The target is Immunity protein 50 from Bacillales, possibly just one domain of it.

Target sequence: MEENLKDMDFGYFIGQVVTGVNTDEHAPLVIQFEKGSLIVECPWRLCRNNEIILGETDCISAPDKFTYKEIYKIIGKKKIVGIDNFMGRFFVITFEDQIIFELFHASSYFEGWNLIGDNGFGLFTIPGGEYA

Starting nanobody (both chains numbered sequentially): EVQLVESGGGTVQPGGSLRLSCEVSGTSFIIYAAGWDRQAPGKQRELVATIRSRRPPKYADSVKGRFAISRDKDKNTVYLEMNNLKPEDTAVYYCDVWVLLLDTARFVKSWGQGTQVTVSS

In silico complex, binder last:
């Protein structure tokens, strides 16, 4: 019973497709799924195999070249195949085509990430590395 | 849901200064980003300034160097300091926030009712 709770917590999202990424540069990054969303206000990167193909630093430091539209080009319409939560401080979504989205909750004071589902699922990071 | 209450508007002479405040209240929420919009009579609402974590604030070109946005996370309050005000800054100023409502797991943008700023000689 208890050994499956972690998988059941994320099972709702497995197989869902990325339906959108917000383009409003004044808002936090929001990845939309068919029946949920991921709100990101912590460092992140997108990888394929051993290569970083886009990172938050690119969007901050070269915003004319890298926008949230670049994220959608990489993960848009791709299925979630796995979700791994390492104590809320390292959070990983694996998409099909070997694309990995890595989130790093890195603040004692500022926001991290939040995963929400249309069914009322909510997993929220708290400043300092805790989660609820 | 959250409630946003703007204050600090008023009438000033050109070259004057005002400080707008926006207090956000409600149950079980987290503010992720905040901003100020303005709307002059007969014109479209325009973005004035935004602030979010780990990013420098952003400003409309028309207000750069004159306006400064800031926030106090502990007080859930957003500020807009407006200096060297010009007649074209006359507008209703609206506070906005992107907020996660924890009790419903909804991420939404909310606006206040606005506060009038009038710059006239």
């Amino acid at each position: 019973m208890e050994e499956n709770l972690k998988d059941m917590d994320f099972g709702y999202f497995i197989g869902q497709v990325v339906t959108g990424v917000n383009t409003d540069e004044h808002a936090p990054l929001v990845i939309q799924f068919e029946k949920g969303s991921l709100i990101v206000e912590c460092p992140w990167r997108l990888c394929r195999n051993n290569e970083i193909i886009l990172g938050e630093t690119d969007c901050i430091s070269a915003p004319d070249k890298f926008t949230y539209k670049e994220i959608y080009k990489i993960i848009g319409k791709k299925k979630i195949v796995g979700i791994d939560n390492f104590m809320g401080r390292f959070f990983v979504i694996t998409f099909e085509d070997q694309i990995i989205f890595e989130l790093f909750h890195a603040s004692s004071y500022f926001e991290g990430w939040n995963l929400i589902g249309d069914n009322g699922f909510g997993l929220f990071t708290i400043p300092g590395g805790e989660y609820a | 849901e959250v409630q946003l209450v703007e204050s600090g508007g008023g009438t000033v002479q050109p070259g004057g200064s005002l400080r707008l405040s926006c207090e956000v209240s409600g149950t079980s929420f987290i503010i992720y980003a905040a901003g100020w919009d303005r709307q002059a009579p007969g014109k479209q609402r325009e973005l004035v300034a935004t602030i979010r974590s780990r990013r420098p604030p952003k400003y409309a070109d028309s207000v750069k160097g004159r306006f400064a946005i800031s926030r106090d996370k502990d007080k859930n309050t957003v500020y807009l300091e407006m200096n060297n005000l010009k007649p074209e800054d006359t507008a209703v100023y609206y506070c906005d926030v992107w907020v996660l409502l924890l009790d419903t797991a909804r991420f939404v943008k909310s606006w206040g009712q606005g506060t009038q700023v009038t710059v006239s000689s």

All structures and binding outcomes here were predicted by computation, and none was measured.

## Round 1: position 102

L to N at position 102, in CDR3, was inferior to the starting design by the score. The leucine had rested against the target's F124, whereas asparagine found no steady partner. A polar amide was probably a poor match for that aromatic ring.

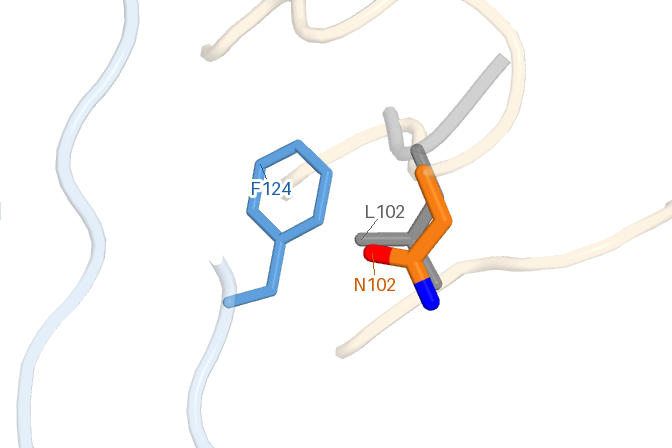
L to N at position 102 near the target's F124, with the old side chain gray, the new one orange and target residues blue. Each close-up shows one of several predicted models, with close polar atoms joined by dashes; the text goes by what most predictions agree on, which may be fewer bonds.

## Round 2: positions 50 and 107

T to Q at position 50 plus F to I at position 107 gave a much weaker expected binder. The threonine had hydrogen-bonded to the target's H26, and the phenylalanine had covered its P28, V30 and I39. The variant could not be placed reliably, so neither edit could be singled out.

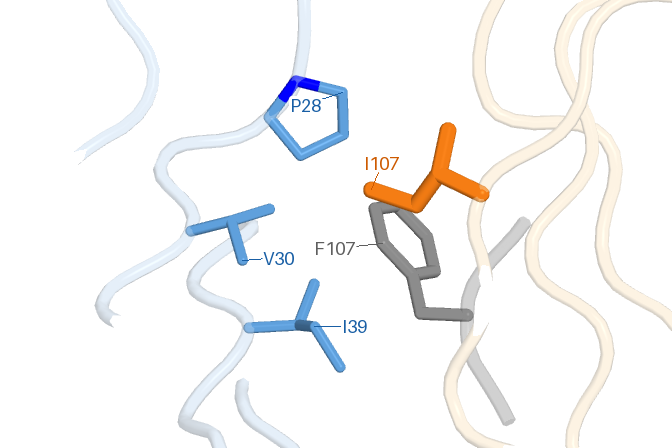
F to I at position 107, with the target's P28, V30 and I39.

## Round 3: positions 52 and 105

With R to I at position 52 and A to S at position 105, the design was inferior by the score. The arginine had formed a salt bridge with the target's E41 and hydrogen bonds to its Y68 and the backbone of E25 and A27. Isoleucine offered only nonpolar contact with the target's H26 and A27, while serine lost alanine's hold on F124. Either loss could have mattered.

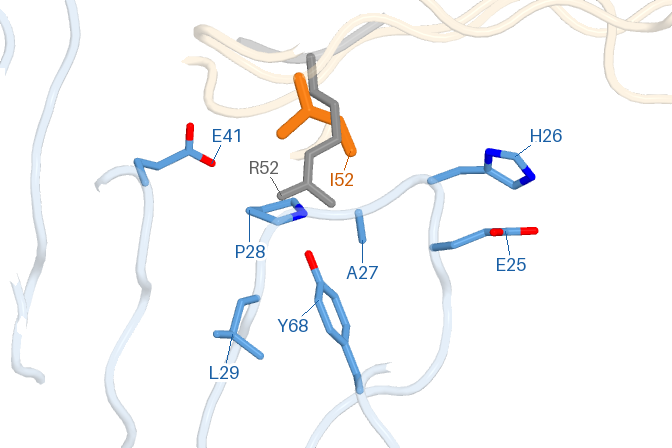
R to I at position 52, with target residues including H26, A27, E41 and Y68.

## Round 4: position 31

I to N at position 31, in CDR1, was expected to weaken binding greatly. No dependable bound arrangement emerged. The isoleucine had only grazed the target's E111, so its contacts did not explain this; perhaps it supported the loop's shape.

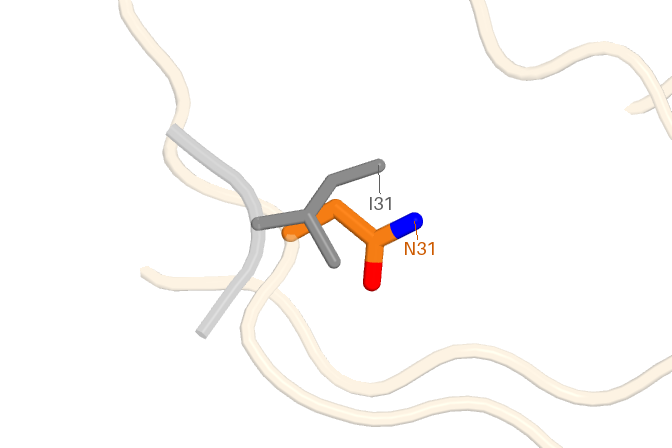
I to N at position 31, with no target residue near enough to draw.

## Round 5: positions 54 and 107

R to W at position 54, together with F to L at position 107, was superior by the score and became the incumbent. In CDR2, tryptophan gave up arginine's salt bridge to the target's E56 but kept the hydrogen bond to its E41 backbone. The ring spread across the target's E41, C42, P43, E56, I60 and F110. Leucine retained the target's P28 and I39 while releasing V30. Broader burial at 54 was a plausible benefit, though the edits came as a pair.

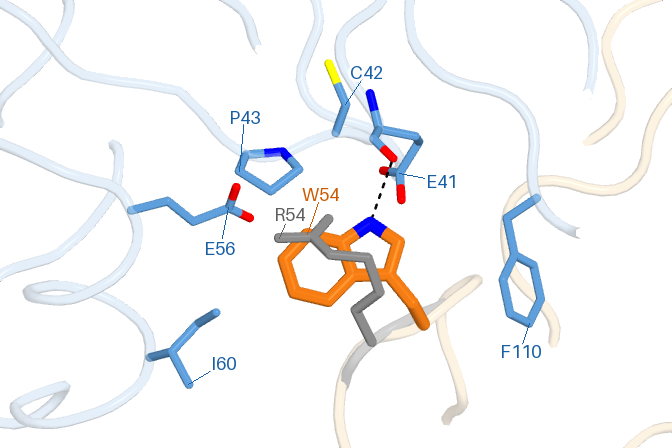
R to W at position 54, with the target's E41, C42, P43, E56, I60 and F110.

## Round 6: positions 105 and 107

A to G at position 105 and L to F at position 107 made a weaker expected binder than the incumbent. Phenylalanine regained the target's V30, but glycine scarcely reached I116, which alanine's methyl group had contacted. Losing that methyl or loosening CDR3 may have contributed, as may the returning ring.

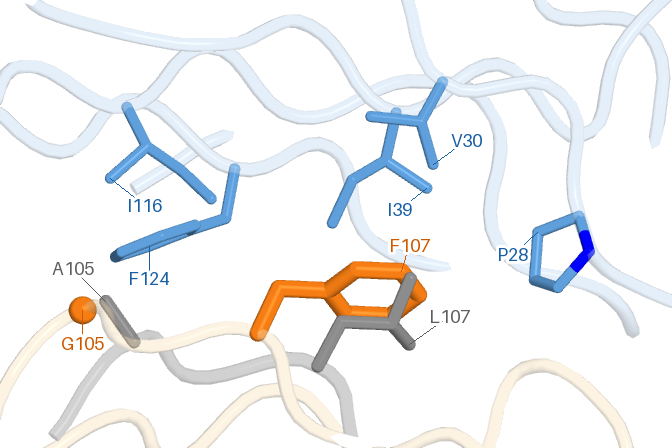
A to G at position 105 and L to F at position 107, with the target's P28, V30, I39, I116 and F124.

## Round 7: position 32

Y to F at position 32 yielded a stronger expected binder and was carried forward. The ring stayed against the target's P28, I39, E41 and E111, although the hydrogen bond to N114 disappeared. That bond may not have repaid the cost of stripping water from the hydroxyl. The binder's R52 also moved its salt bridge from the target's E41 to E56.

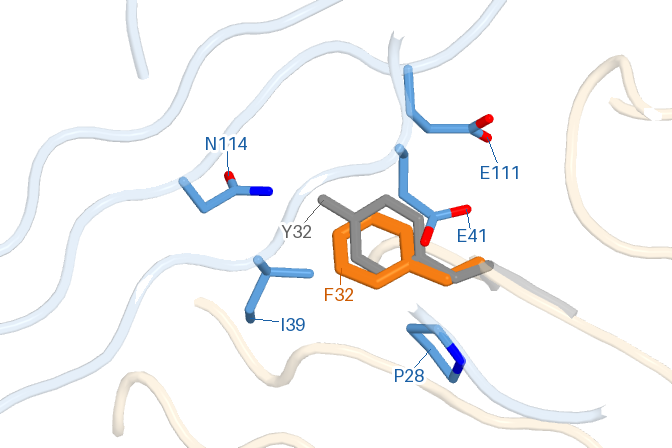
Y to F at position 32, with the target's P28, I39, E41, E111 and N114.

## Round 8: positions 50 and 58

Combining T to H at position 50 with K to R at position 58 proved inferior by the score. Histidine still touched the target's H26, now bonding to its backbone. Arginine lost both lysine's salt bridge to the target's E25 and its contact with H26, so keeping the charge did not preserve the interaction.

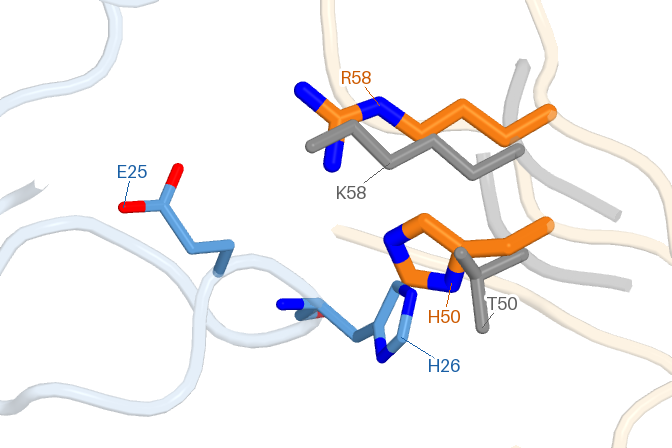
T to H at position 50 and K to R at position 58, with the target's E25 and H26.

## Round 9: position 50

On its own, T to Y at position 50 was expected to weaken binding. Tyrosine touched the target's E25 and H26, but traded threonine's hydrogen bond to H26 for one to the E25 backbone. A small polar side chain seemed to fit best here, consistent with both earlier paired edits at 50.

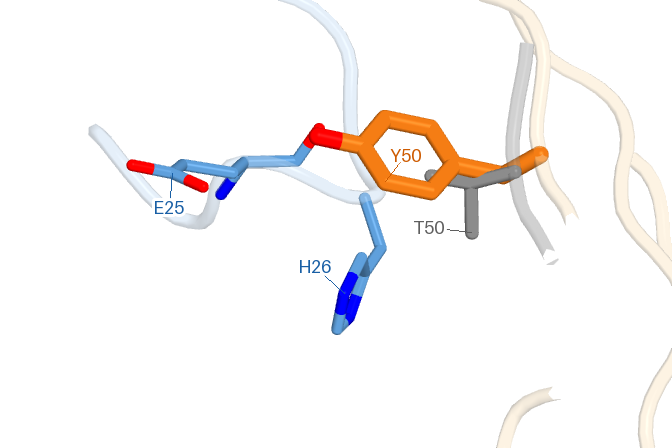
T to Y at position 50, with the target's E25 and H26.

## Round 10: positions 30 and 31

I to L at position 30 with I to M at position 31 was superior by the score, giving a new incumbent. Leucine left the target's E111 and only brushed N114, T125 and I126, while methionine remained marginal at E111. These contacts explained little. The binder's A33 and R52 both settled against the target's A27, suggesting an indirect effect through loop positioning.

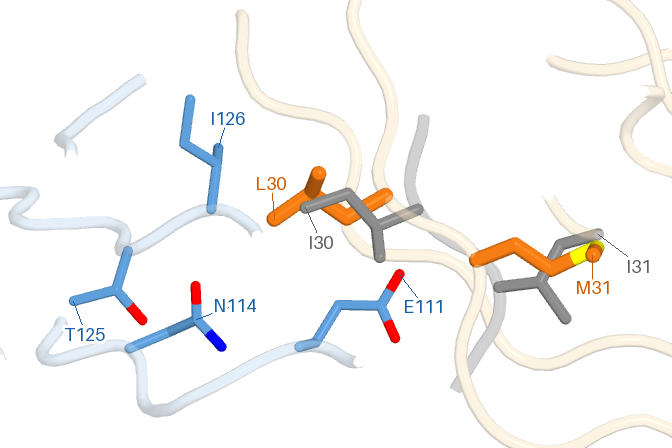
I to L at position 30 and I to M at position 31, with the target's E111, N114, T125 and I126.

## Round 11: position 100

L to F at position 100 produced a weaker expected binder. Phenylalanine kept leucine's contacts with the target's I39, N114 and F124 and added I116. However, the binder's A105 lost the target's I116 and its A33 lost A27, so the larger ring may have displaced other residues.

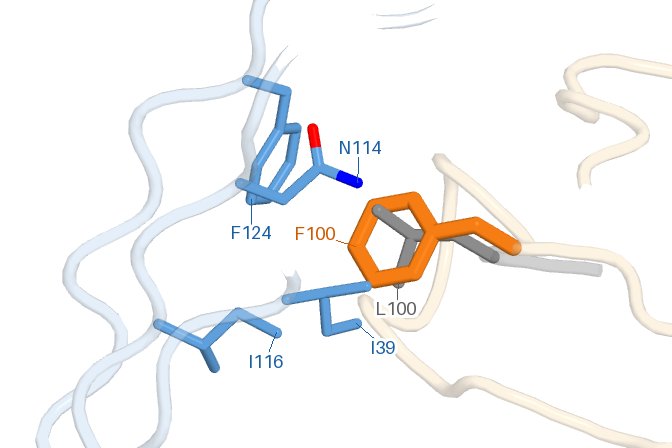
L to F at position 100, with the target's I39, N114, I116 and F124.

## Round 12: positions 54 and 105

By the score, W to F at position 54 plus A to L at position 105 was far inferior. Phenylalanine lacked tryptophan's hydrogen bond to the target's E41 backbone and no longer reached I60 or F110. Leucine kept the target's I116 and F124 and added G120. Lost anchoring at 54 and crowding at 105 were both possible causes.

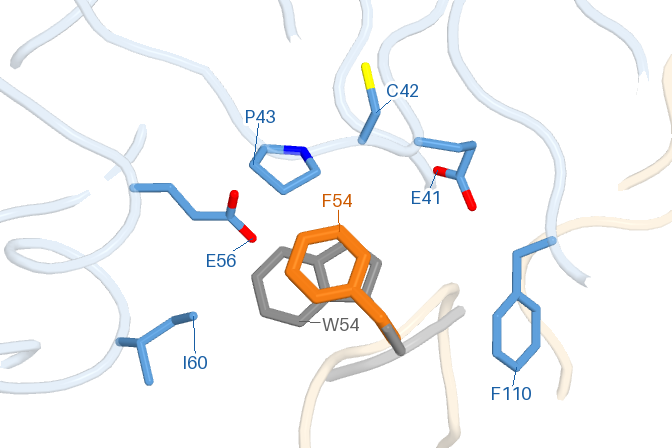
W to F at position 54, with the target's E41, C42, P43, E56, I60 and F110.

## Round 13: position 100

After L to V at position 100, binding was expected to be much weaker. The shorter valine held the target's F124 but lost I39 and N114. Since phenylalanine had also fallen short, the site appeared to need leucine's particular reach and shape.

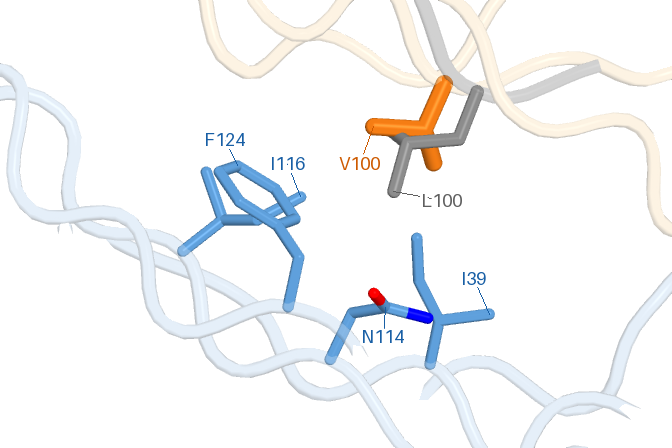
L to V at position 100, with the target's I39, N114, I116 and F124.

## Round 14: position 54

W to Y at position 54 was about level by the score, and the incumbent stayed. Tyrosine lay against the target's C42, P43 and F110, losing I60 and hydrogen-bonding to E56 instead of the E41 backbone. Either aromatic side chain with a hydrogen-bond donor apparently served.

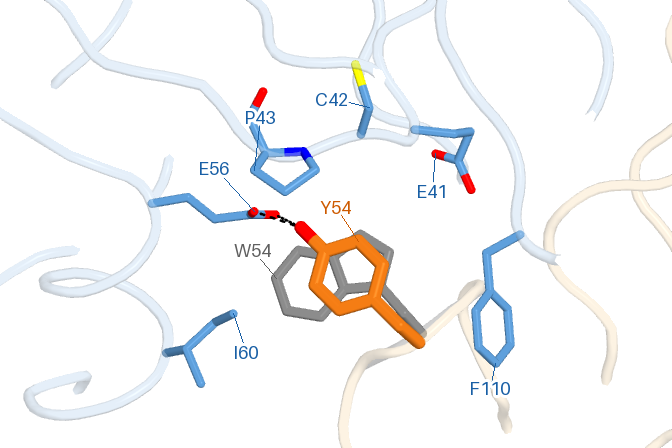
W to Y at position 54, with the target's E41, C42, P43, E56, I60 and F110.

## Round 15: positions 52 and 53

R to W at position 52 and S to K at position 53 left a far weaker expected binder. Lysine gained a salt bridge to the target's E111, which serine had only skimmed. Tryptophan met the target's H26 and A27 backbone but forfeited arginine's bonds to E56 and Y68. As in round 3, losing arginine was a likely cost, though not an isolated one.

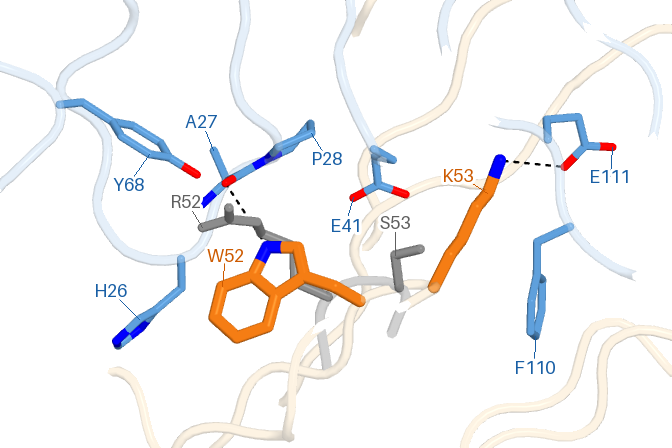
R to W at position 52 and S to K at position 53, with target residues including H26, A27, Y68 and E111.

## Round 16: positions 100 and 107

Pairing L to V at position 100 with L to Y at position 107 was far inferior by the score. Valine again lost the target's I39, while tyrosine kept I39 and exchanged P28 for V30. Valine alone had already caused a large drop, so tyrosine's own effect remained unclear.

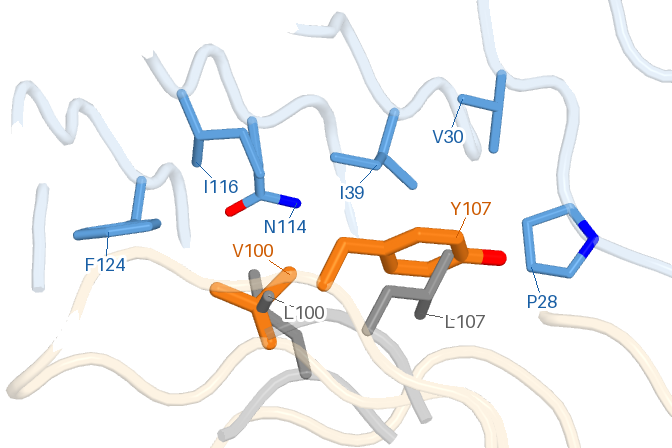
L to V at position 100 and L to Y at position 107, with the target's P28, V30, I39, N114, I116 and F124.

## What the predictions favored

The best design came from round 10 and was expected to be a far stronger binder than the start. It carried L30, M31, F32, W54 and L107.

Final sequence: EVQLVESGGGTVQPGGSLRLSCEVSGTSFLMFAAGWDRQAPGKQRELVATIRSWRPPKYADSVKGRFAISRDKDKNTVYLEMNNLKPEDTAVYYCDVWVLLLDTARLVKSWGQGTQVTVSS

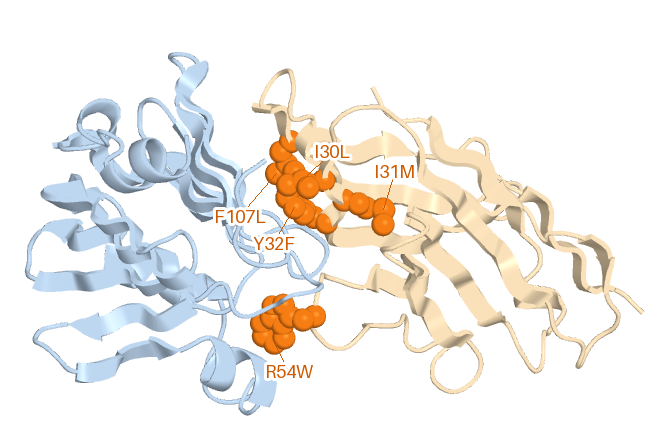
The final complex, with the target pale blue, the binder pale orange and side chains that differ from the start as orange spheres.

The predictions favored well-fitted nonpolar side chains over the target's P28, I39, I116 and F124, supplied by the binder's F32, L100, L102, A105 and L107. At binder position 54, they favored tryptophan or tyrosine, covering the target's P43 and F110 while donating a hydrogen bond.

Around those patches, the preferred design kept R52 toward the target's E56 and Y68, K58 toward E25, and the small T50 beside H26. The binder's L47, R55, K73 and W98 also made contacts but were never varied.

The single edits to avoid, by these predictions, were asparagine at binder position 31 or 102, tyrosine at 32 or 50, and valine or phenylalanine at 100. Replacing the binder's R52 or A105 also fared poorly, though only in paired edits.